# Side-chain replacements in a minibinder against a cyanobacterial metal-binding protein

The starting design is a helical minibinder of 63 residues: EDEAIRKFRRWLKRGNPDLSEEQIEKAVEAFRRFLRERGSPPDSRTIRFIAQIYEHQLKRYYS

Its target is a metal-binding protein from Cyanobacteriota, or possibly one domain of it: MTQTTLFVCSLCRFSKDEASRDGISGGQHLINQLHQFLTDSGLQDVVRLEPLRCMAGCSHPCNVSLAAPGKLTFVLSQISPTEGAKAVSAFCQQYATSPDGKVPYSERPNSVREATAFVLPPLPTDAPTR

Every structure and binding outcome described here is a computed prediction, and none has been measured in an experiment.

The binder lays its third helix across the target's strands. Binder Phe49, Ile50, Ile53 and Tyr54 cover a hydrophobic patch made of target Val75, Phe118 and Leu120. Farther along, binder His56 rests against target Phe7 and Leu52, and binder Gln57 hydrogen-bonds to target Thr73. Binder Tyr61 lies against target Ala68 and Pro69, hydrogen-bonding to the target backbone at Gln3, Thr5 and Ala67 and to the Thr5 side chain.

The second helix uses binder Lys26, Glu29, Ala30, Arg33 and Phe34 to follow the target loop from Pro121 to Pro124. Leu123 in that loop also meets binder Tyr54, Leu58 and Tyr62.

Each trial is made on, and compared with, the template, meaning the best design so far. The starting design is the first template, and all replacements are in the binder.

1. Glu22→Arg leaves predicted binding about the same. The glutamate, on the second helix, has no lasting contact with the target, whereas the arginine forms a salt bridge with target Asp126. Binder Lys26 also gains a hydrogen bond to the backbone of target Pro124. An ion pair at the rim of an interface competes with water, which may be why this one adds so little. The template keeps Glu22.

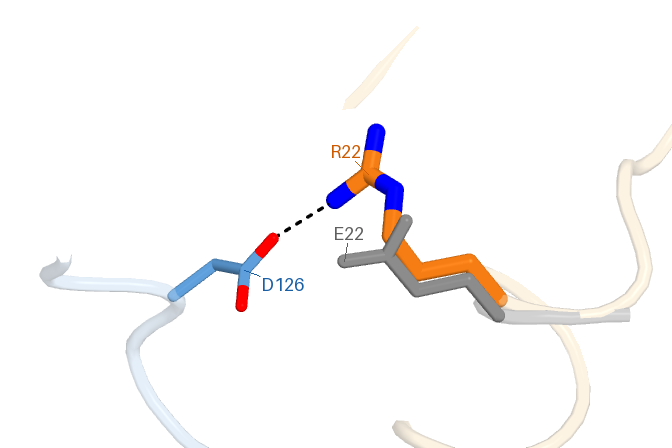
Glu22→Arg beside target Asp126, with the old side chain in gray, the new one in orange and the target in blue. Dashes in these pictures mark polar contacts in a single prediction; a bond that most other predictions lack is treated as absent in the text.

2. Val28→Ile is computed to be neutral. This second-helix position makes no steady contact with the target in either form, so the extra carbon adds nothing to the interface. Val28 stays.

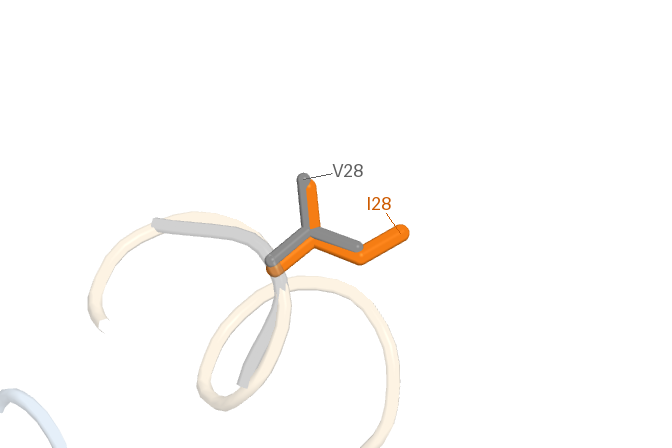
Val28→Ile, with no target residue near enough to be drawn.

3. Arg45→Gln makes no appreciable difference to predicted binding. The arginine on the third helix only grazes target Ser59, and the glutamine only grazes target Ala56. Binder Phe49 loses its contact with target Met55 at no evident cost. The positive charge seems dispensable at this edge, but the replacement is not kept.

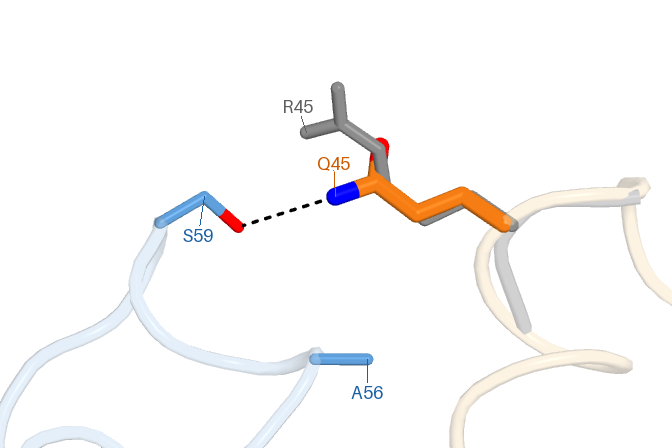
Arg45→Gln with target Ala56 and Ser59.

4. Tyr61→Arg is predicted to impair binding. The tyrosine's hydrogen bonds to target Gln3, Thr5 and Ala67 disappear, along with its packing against target Ala68 and Pro69. The arginine instead sits near target Arg48, a like charge, and binder Tyr62 comes away from target Leu123. The site probably suits an uncharged ring that can hydrogen-bond better than it suits a flexible cation. The template retains Tyr61.

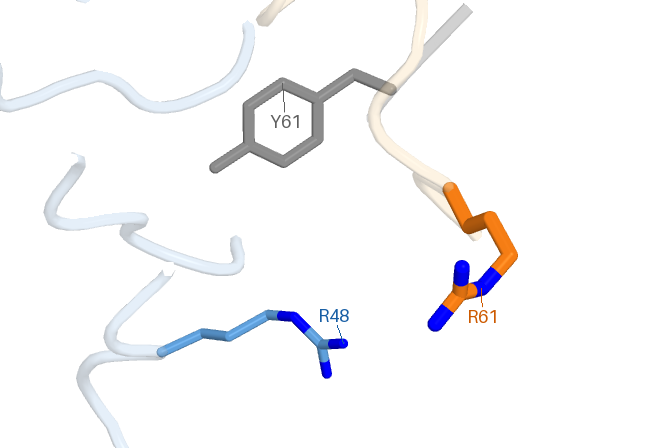
Tyr61→Arg near target Arg48, with the old binder superimposed on the new pose.

5. His56→Phe gives a predicted binder on a par with the template. Both rings lie against target Phe7 and Leu52, and the phenylalanine also reaches target Met55. A more hydrophobic ring looks well matched to these neighbors, yet the added contact brings no clear gain, and His56 remains.

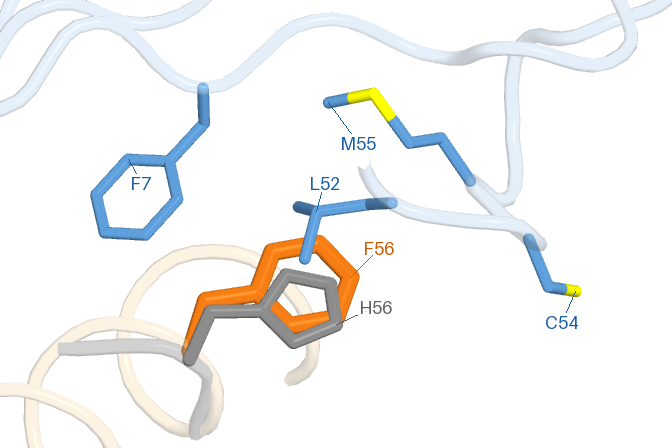
His56→Phe among target Phe7, Leu52, Cys54 and Met55.

6. Tyr62→Val yields a poorer predicted binder. From the loop after the third helix, the tyrosine leans on target Leu123, while the valine keeps no steady hold on the target. The likely explanation is reach, since a short branched side chain cannot span the distance that the ring does. Tyr62 is retained.

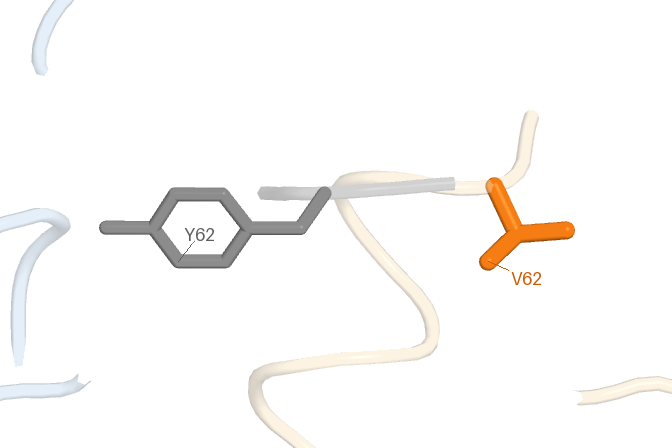
Tyr62→Val, with the old binder overlaid on the new pose and no target residue close enough to show.

7. Phe34→Tyr, Thr46→Asp and Ile53→Thr together are predicted to improve binding. Binder Tyr34 keeps the phenylalanine's contacts with target Leu120 and Pro121. Binder Asp46 settles against target Phe118, which the threonine only brushes. Binder Thr53 meets target Val75 and Leu120 as the isoleucine does, with a smaller and more polar side chain. Elsewhere, binder Arg60 gains a hydrogen bond to target Thr5. A closer seating of the third helix could account for the gain, but no single replacement can be credited. This design becomes the template.

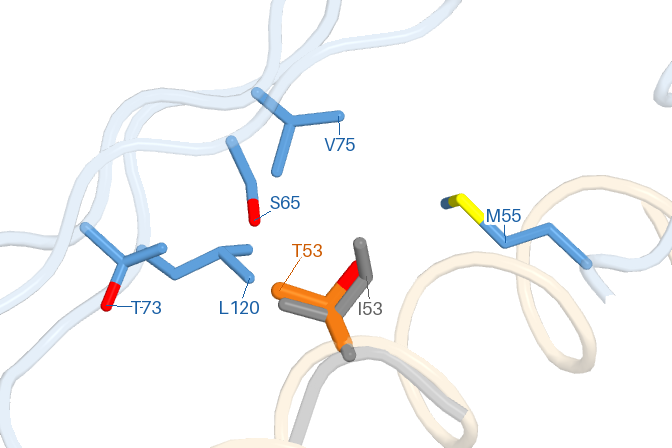
Ile53→Thr with target Met55, Ser65, Thr73, Val75 and Leu120.

8. Lys26→Glu, Arg33→Glu and Tyr34→Trp are computed to be strongly unfavorable as a set. The glutamates still touch target Pro124 and Pro121, respectively, and the tryptophan adds target Phe118 to the tyrosine's contacts. However, binder Glu29 leaves target Pro124, binder Ala30 leaves target Leu123, and binder Arg60 loses its hydrogen bond to target Thr5. The bulky indole may lever the second helix off the loop, or the charge reversals may be unwelcome near a loop that carries target Asp126. The trial cannot separate these possibilities, and none of the replacements is kept.

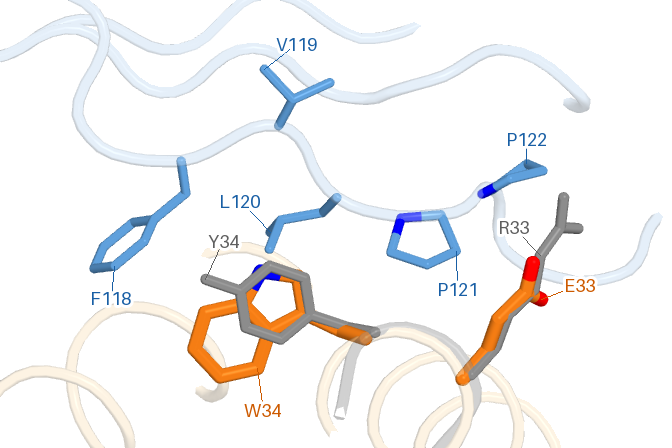
Tyr34→Trp and Arg33→Glu along the target stretch from Phe118 to Pro122.

9. With Lys26→Arg, predicted binding holds level. The lysine rests against target Pro124, and the arginine hydrogen-bonds to the backbone of the same residue. The charge is conserved, and one modest rim interaction appears to substitute for another. The template keeps Lys26.

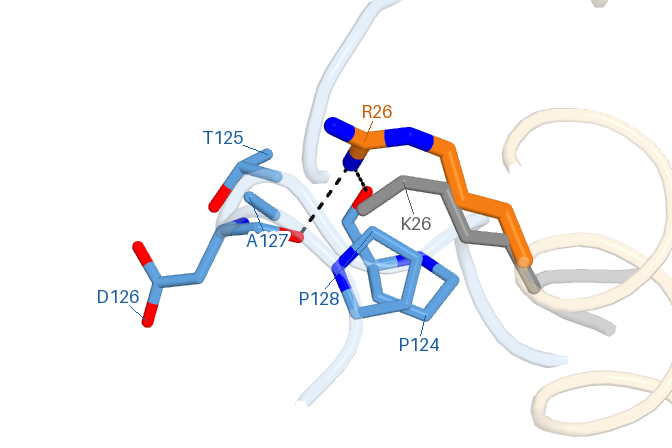
Lys26→Arg beside the target loop from Pro124 to Pro128.

10. Lys26→Ala, Tyr34→Phe and Tyr61→His are computed to be neutral in combination. The alanine still touches target Pro124, and the phenylalanine meets target Phe118 as well as Leu120 and Pro121. The histidine preserves much of the tyrosine's role, hydrogen-bonding to target Thr5 and the Gln3 backbone while lying against target Ala67, Ala68 and Pro69. Other contacts shift: binder Tyr62 gains target Pro69, for example, while binder Phe49 loses target Phe118 and binder Thr53 loses target Val75. Another polar ring thus seems workable at binder position 61, although the replacements could be offsetting one another. The template is unchanged.

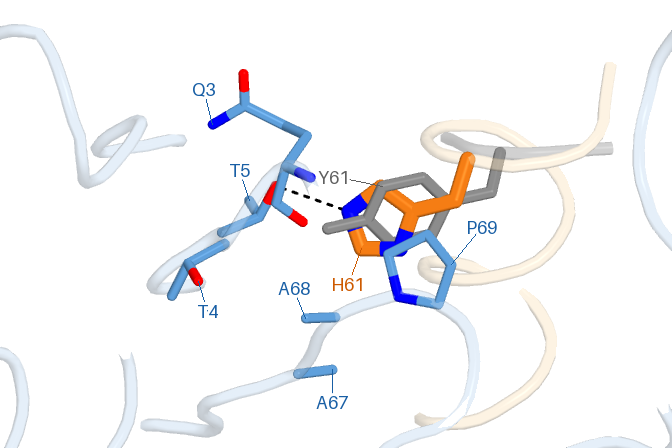
Tyr61→His between target Gln3 to Thr5 and target Ala67 to Pro69.

11. Glu29→Asp, Glu37→Gln and Tyr61→Asp are together predicted to diminish binding. Binder residue 29 moves from target Pro124 to Pro128, and binder residue 37 trades a glancing contact with target Pro121 for a hydrogen bond to the backbone of target Val119. Binder Asp61 holds none of the tyrosine's contacts. Binder Tyr62 shifts toward the vacated site, meeting target Thr5, Ala67 and Ala68 but giving up target Leu123. In light of trial 4, losing the ring at position 61 is the likeliest cause, though it is not isolated here. The set is dropped.

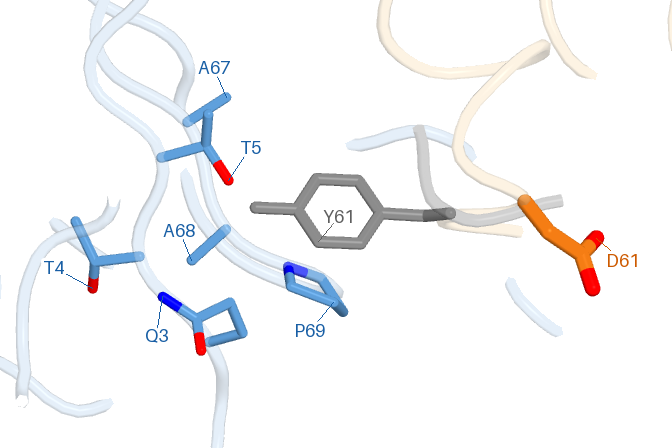
Tyr61→Asp with target Gln3, Thr4, Thr5, Ala67, Ala68 and Pro69.

12. Arg33→Lys has little effect on predicted binding. Either side chain lies along target Pro121, and both offer an aliphatic stalk ending in a positive charge, which presumably makes them interchangeable here. Arg33 stays.

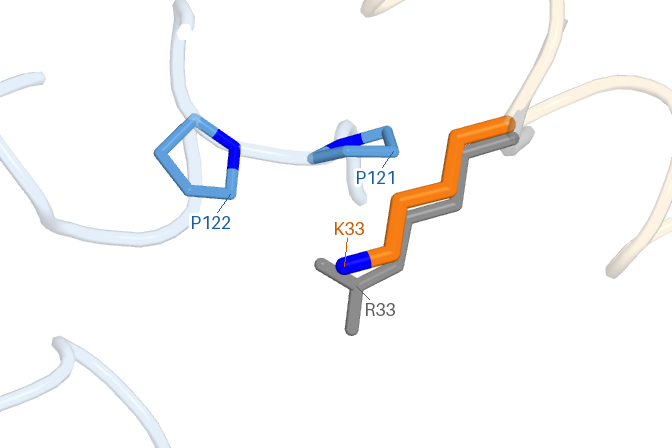
Arg33→Lys next to target Pro121 and Pro122.

13. His56→Tyr makes neither a better nor a poorer predicted binder. The tyrosine maintains the contacts with target Phe7 and Leu52 and adds a hydrogen bond to the backbone of target Cys54. That bond may only repay the cost of taking its partners out of water. The replacement is not carried forward.

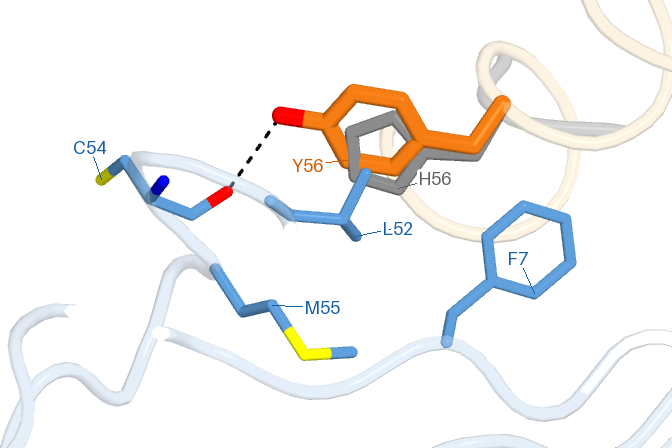
His56→Tyr with target Phe7, Leu52, Cys54 and Met55.

14. Phe49→Leu leaves computed binding essentially where it is. The leucine still covers target Val75 and Phe118 but no longer reaches target Asn63. This part of the patch appears content with a sizable hydrophobic side chain, aromatic or not. The template keeps Phe49.

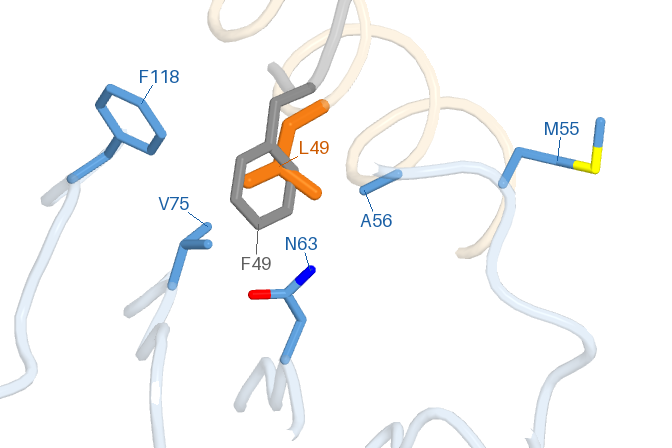
Phe49→Leu among target Met55, Ala56, Asn63, Val75 and Phe118.

15. With His56→Asp, the design is predicted to bind about as well as the template. Even this short, charged side chain stays against target Phe7 and Leu52, while elsewhere binder Glu22 comes near the like-charged target Asp126. With histidine, phenylalanine, tyrosine and aspartate all faring alike, position 56 seems to touch the target without discriminating much by chemistry. His56 remains.

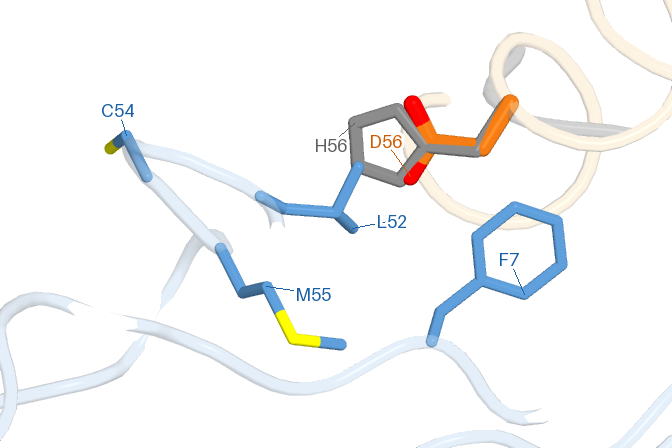
His56→Asp facing target Phe7, Leu52, Cys54 and Met55.

16. Arg33→Lys, Asp46→Glu and Thr53→Leu produce a far poorer predicted binder. The lysine keeps target Pro121 and the glutamate keeps target Phe118. The leucine retains target Leu120 but meets target Ser65 in place of Val75. Binder Tyr34 gains target Phe118, and binder Arg60 loses target Phe7. Because Arg33→Lys is neutral alone, suspicion falls on the other two. Threonine and isoleucine both branch at the beta carbon, whereas leucine branches farther out and may fit this central site badly. The longer acid at position 46 could also contribute. The template stands.

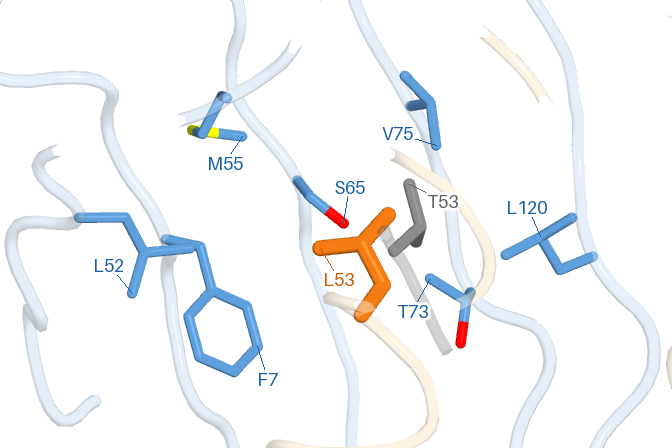
Thr53→Leu with nearby target residues including Ser65, Thr73, Val75 and Leu120.

17. Leu58→Ile is predicted to boost binding. The leucine, late in the third helix, sits against target Leu123, while the isoleucine only skims it. Binder Glu22 also comes close to the like charge of target Asp126. Neither change in the contacts explains the gain. Ile58 enters the template.

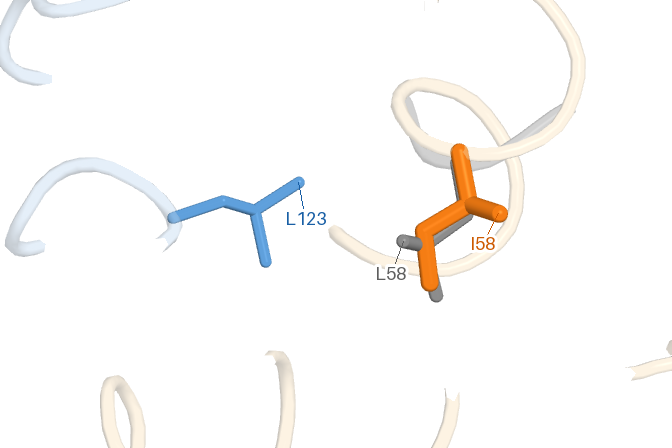
Leu58→Ile beside target Leu123.

18. Glu1→Asp is computed to be favorable. Neither acid, at the binder's amino terminus, has a persistent contact with the target, so the interface offers no explanation. Asp1 is carried forward.

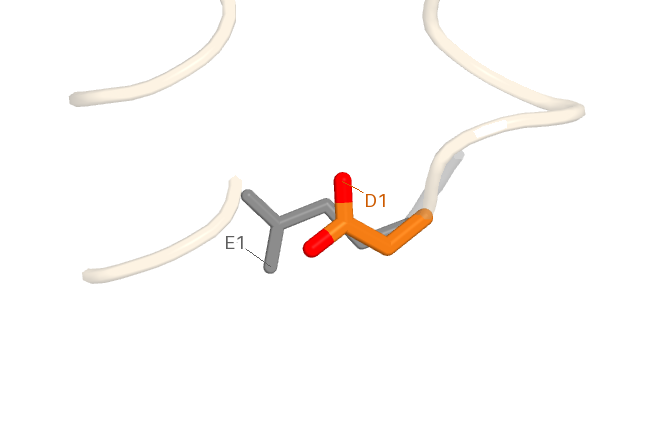
Glu1→Asp, with no target residue within drawing distance.

19. Tyr54→Met is predicted to impair binding. The tyrosine spans target Leu120 and Leu123 and hydrogen-bonds to the backbone of target Pro121. The methionine keeps only the Leu120 contact, and new packing between binder Gln57 and target Thr73 does not make up the difference. Tyrosine probably suits this site because its ring covers the leucines while its hydroxyl can reach the backbone between them. Tyr54 is retained.

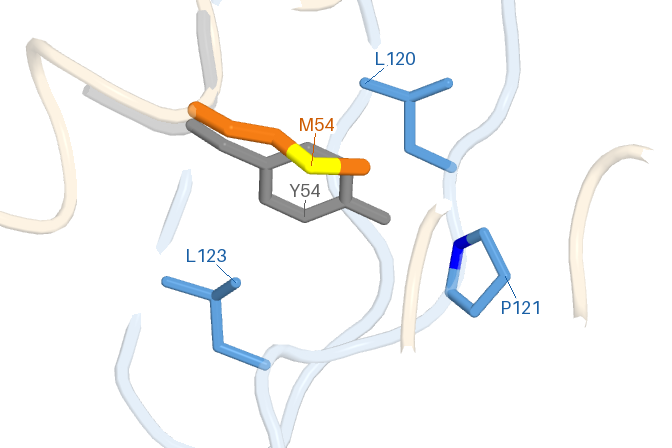
Tyr54→Met with target Leu120, Pro121 and Leu123.

The best design overall is the template from trial 18: DDEAIRKFRRWLKRGNPDLSEEQIEKAVEAFRRYLRERGSPPDSRDIRFIAQTYEHQIKRYYS

It carries Glu1→Asp, Phe34→Tyr, Thr46→Asp, Ile53→Thr and Leu58→Ile. It is a far better predicted binder than the starting design, and its interface is modelled with confidence.

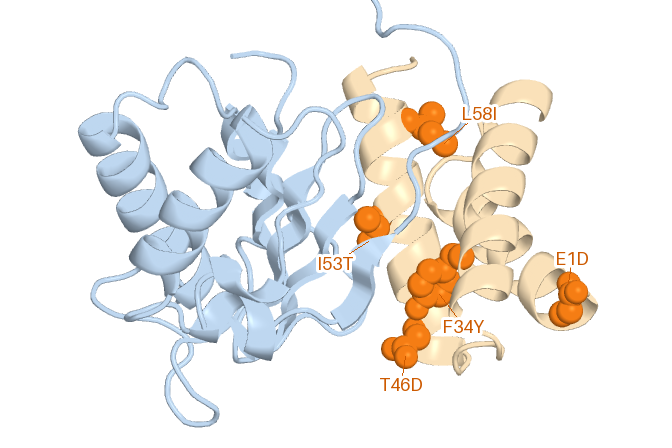
The whole final complex, with the target in pale blue, the binder in pale orange and the side chains that differ from the start as orange spheres.

The predictions favor a binder that covers the target's Val75, Phe118 and Leu120 patch with one helix and holds the neighboring loops with aromatic rings. The clearest support is for three binder tyrosines. Tyr54 combines hydrophobic packing with a backbone hydrogen bond, Tyr61 ties together the target segments around Thr5 and Ala67, and Tyr62 reaches target Leu123. Histidine may also serve at position 61. Over the patch, the predictions accept phenylalanine or leucine at binder position 49 and favor Tyr34, Asp46 and the small, beta-branched Thr53 as a group. They also favor binder Ile58 and Asp1, for reasons the contacts do not reveal.

The predictions argue against a charged residue at binder position 61, methionine at 54 and valine at 62. They weigh most heavily against two combinations: the one containing Leu53 and Glu46, and Trp34 with glutamates at 26 and 33. Binder positions 22, 28, 45 and 56 tolerate the replacements tried, and an extra salt bridge at 22 or hydrogen bond at 56 is not enough to improve predicted binding.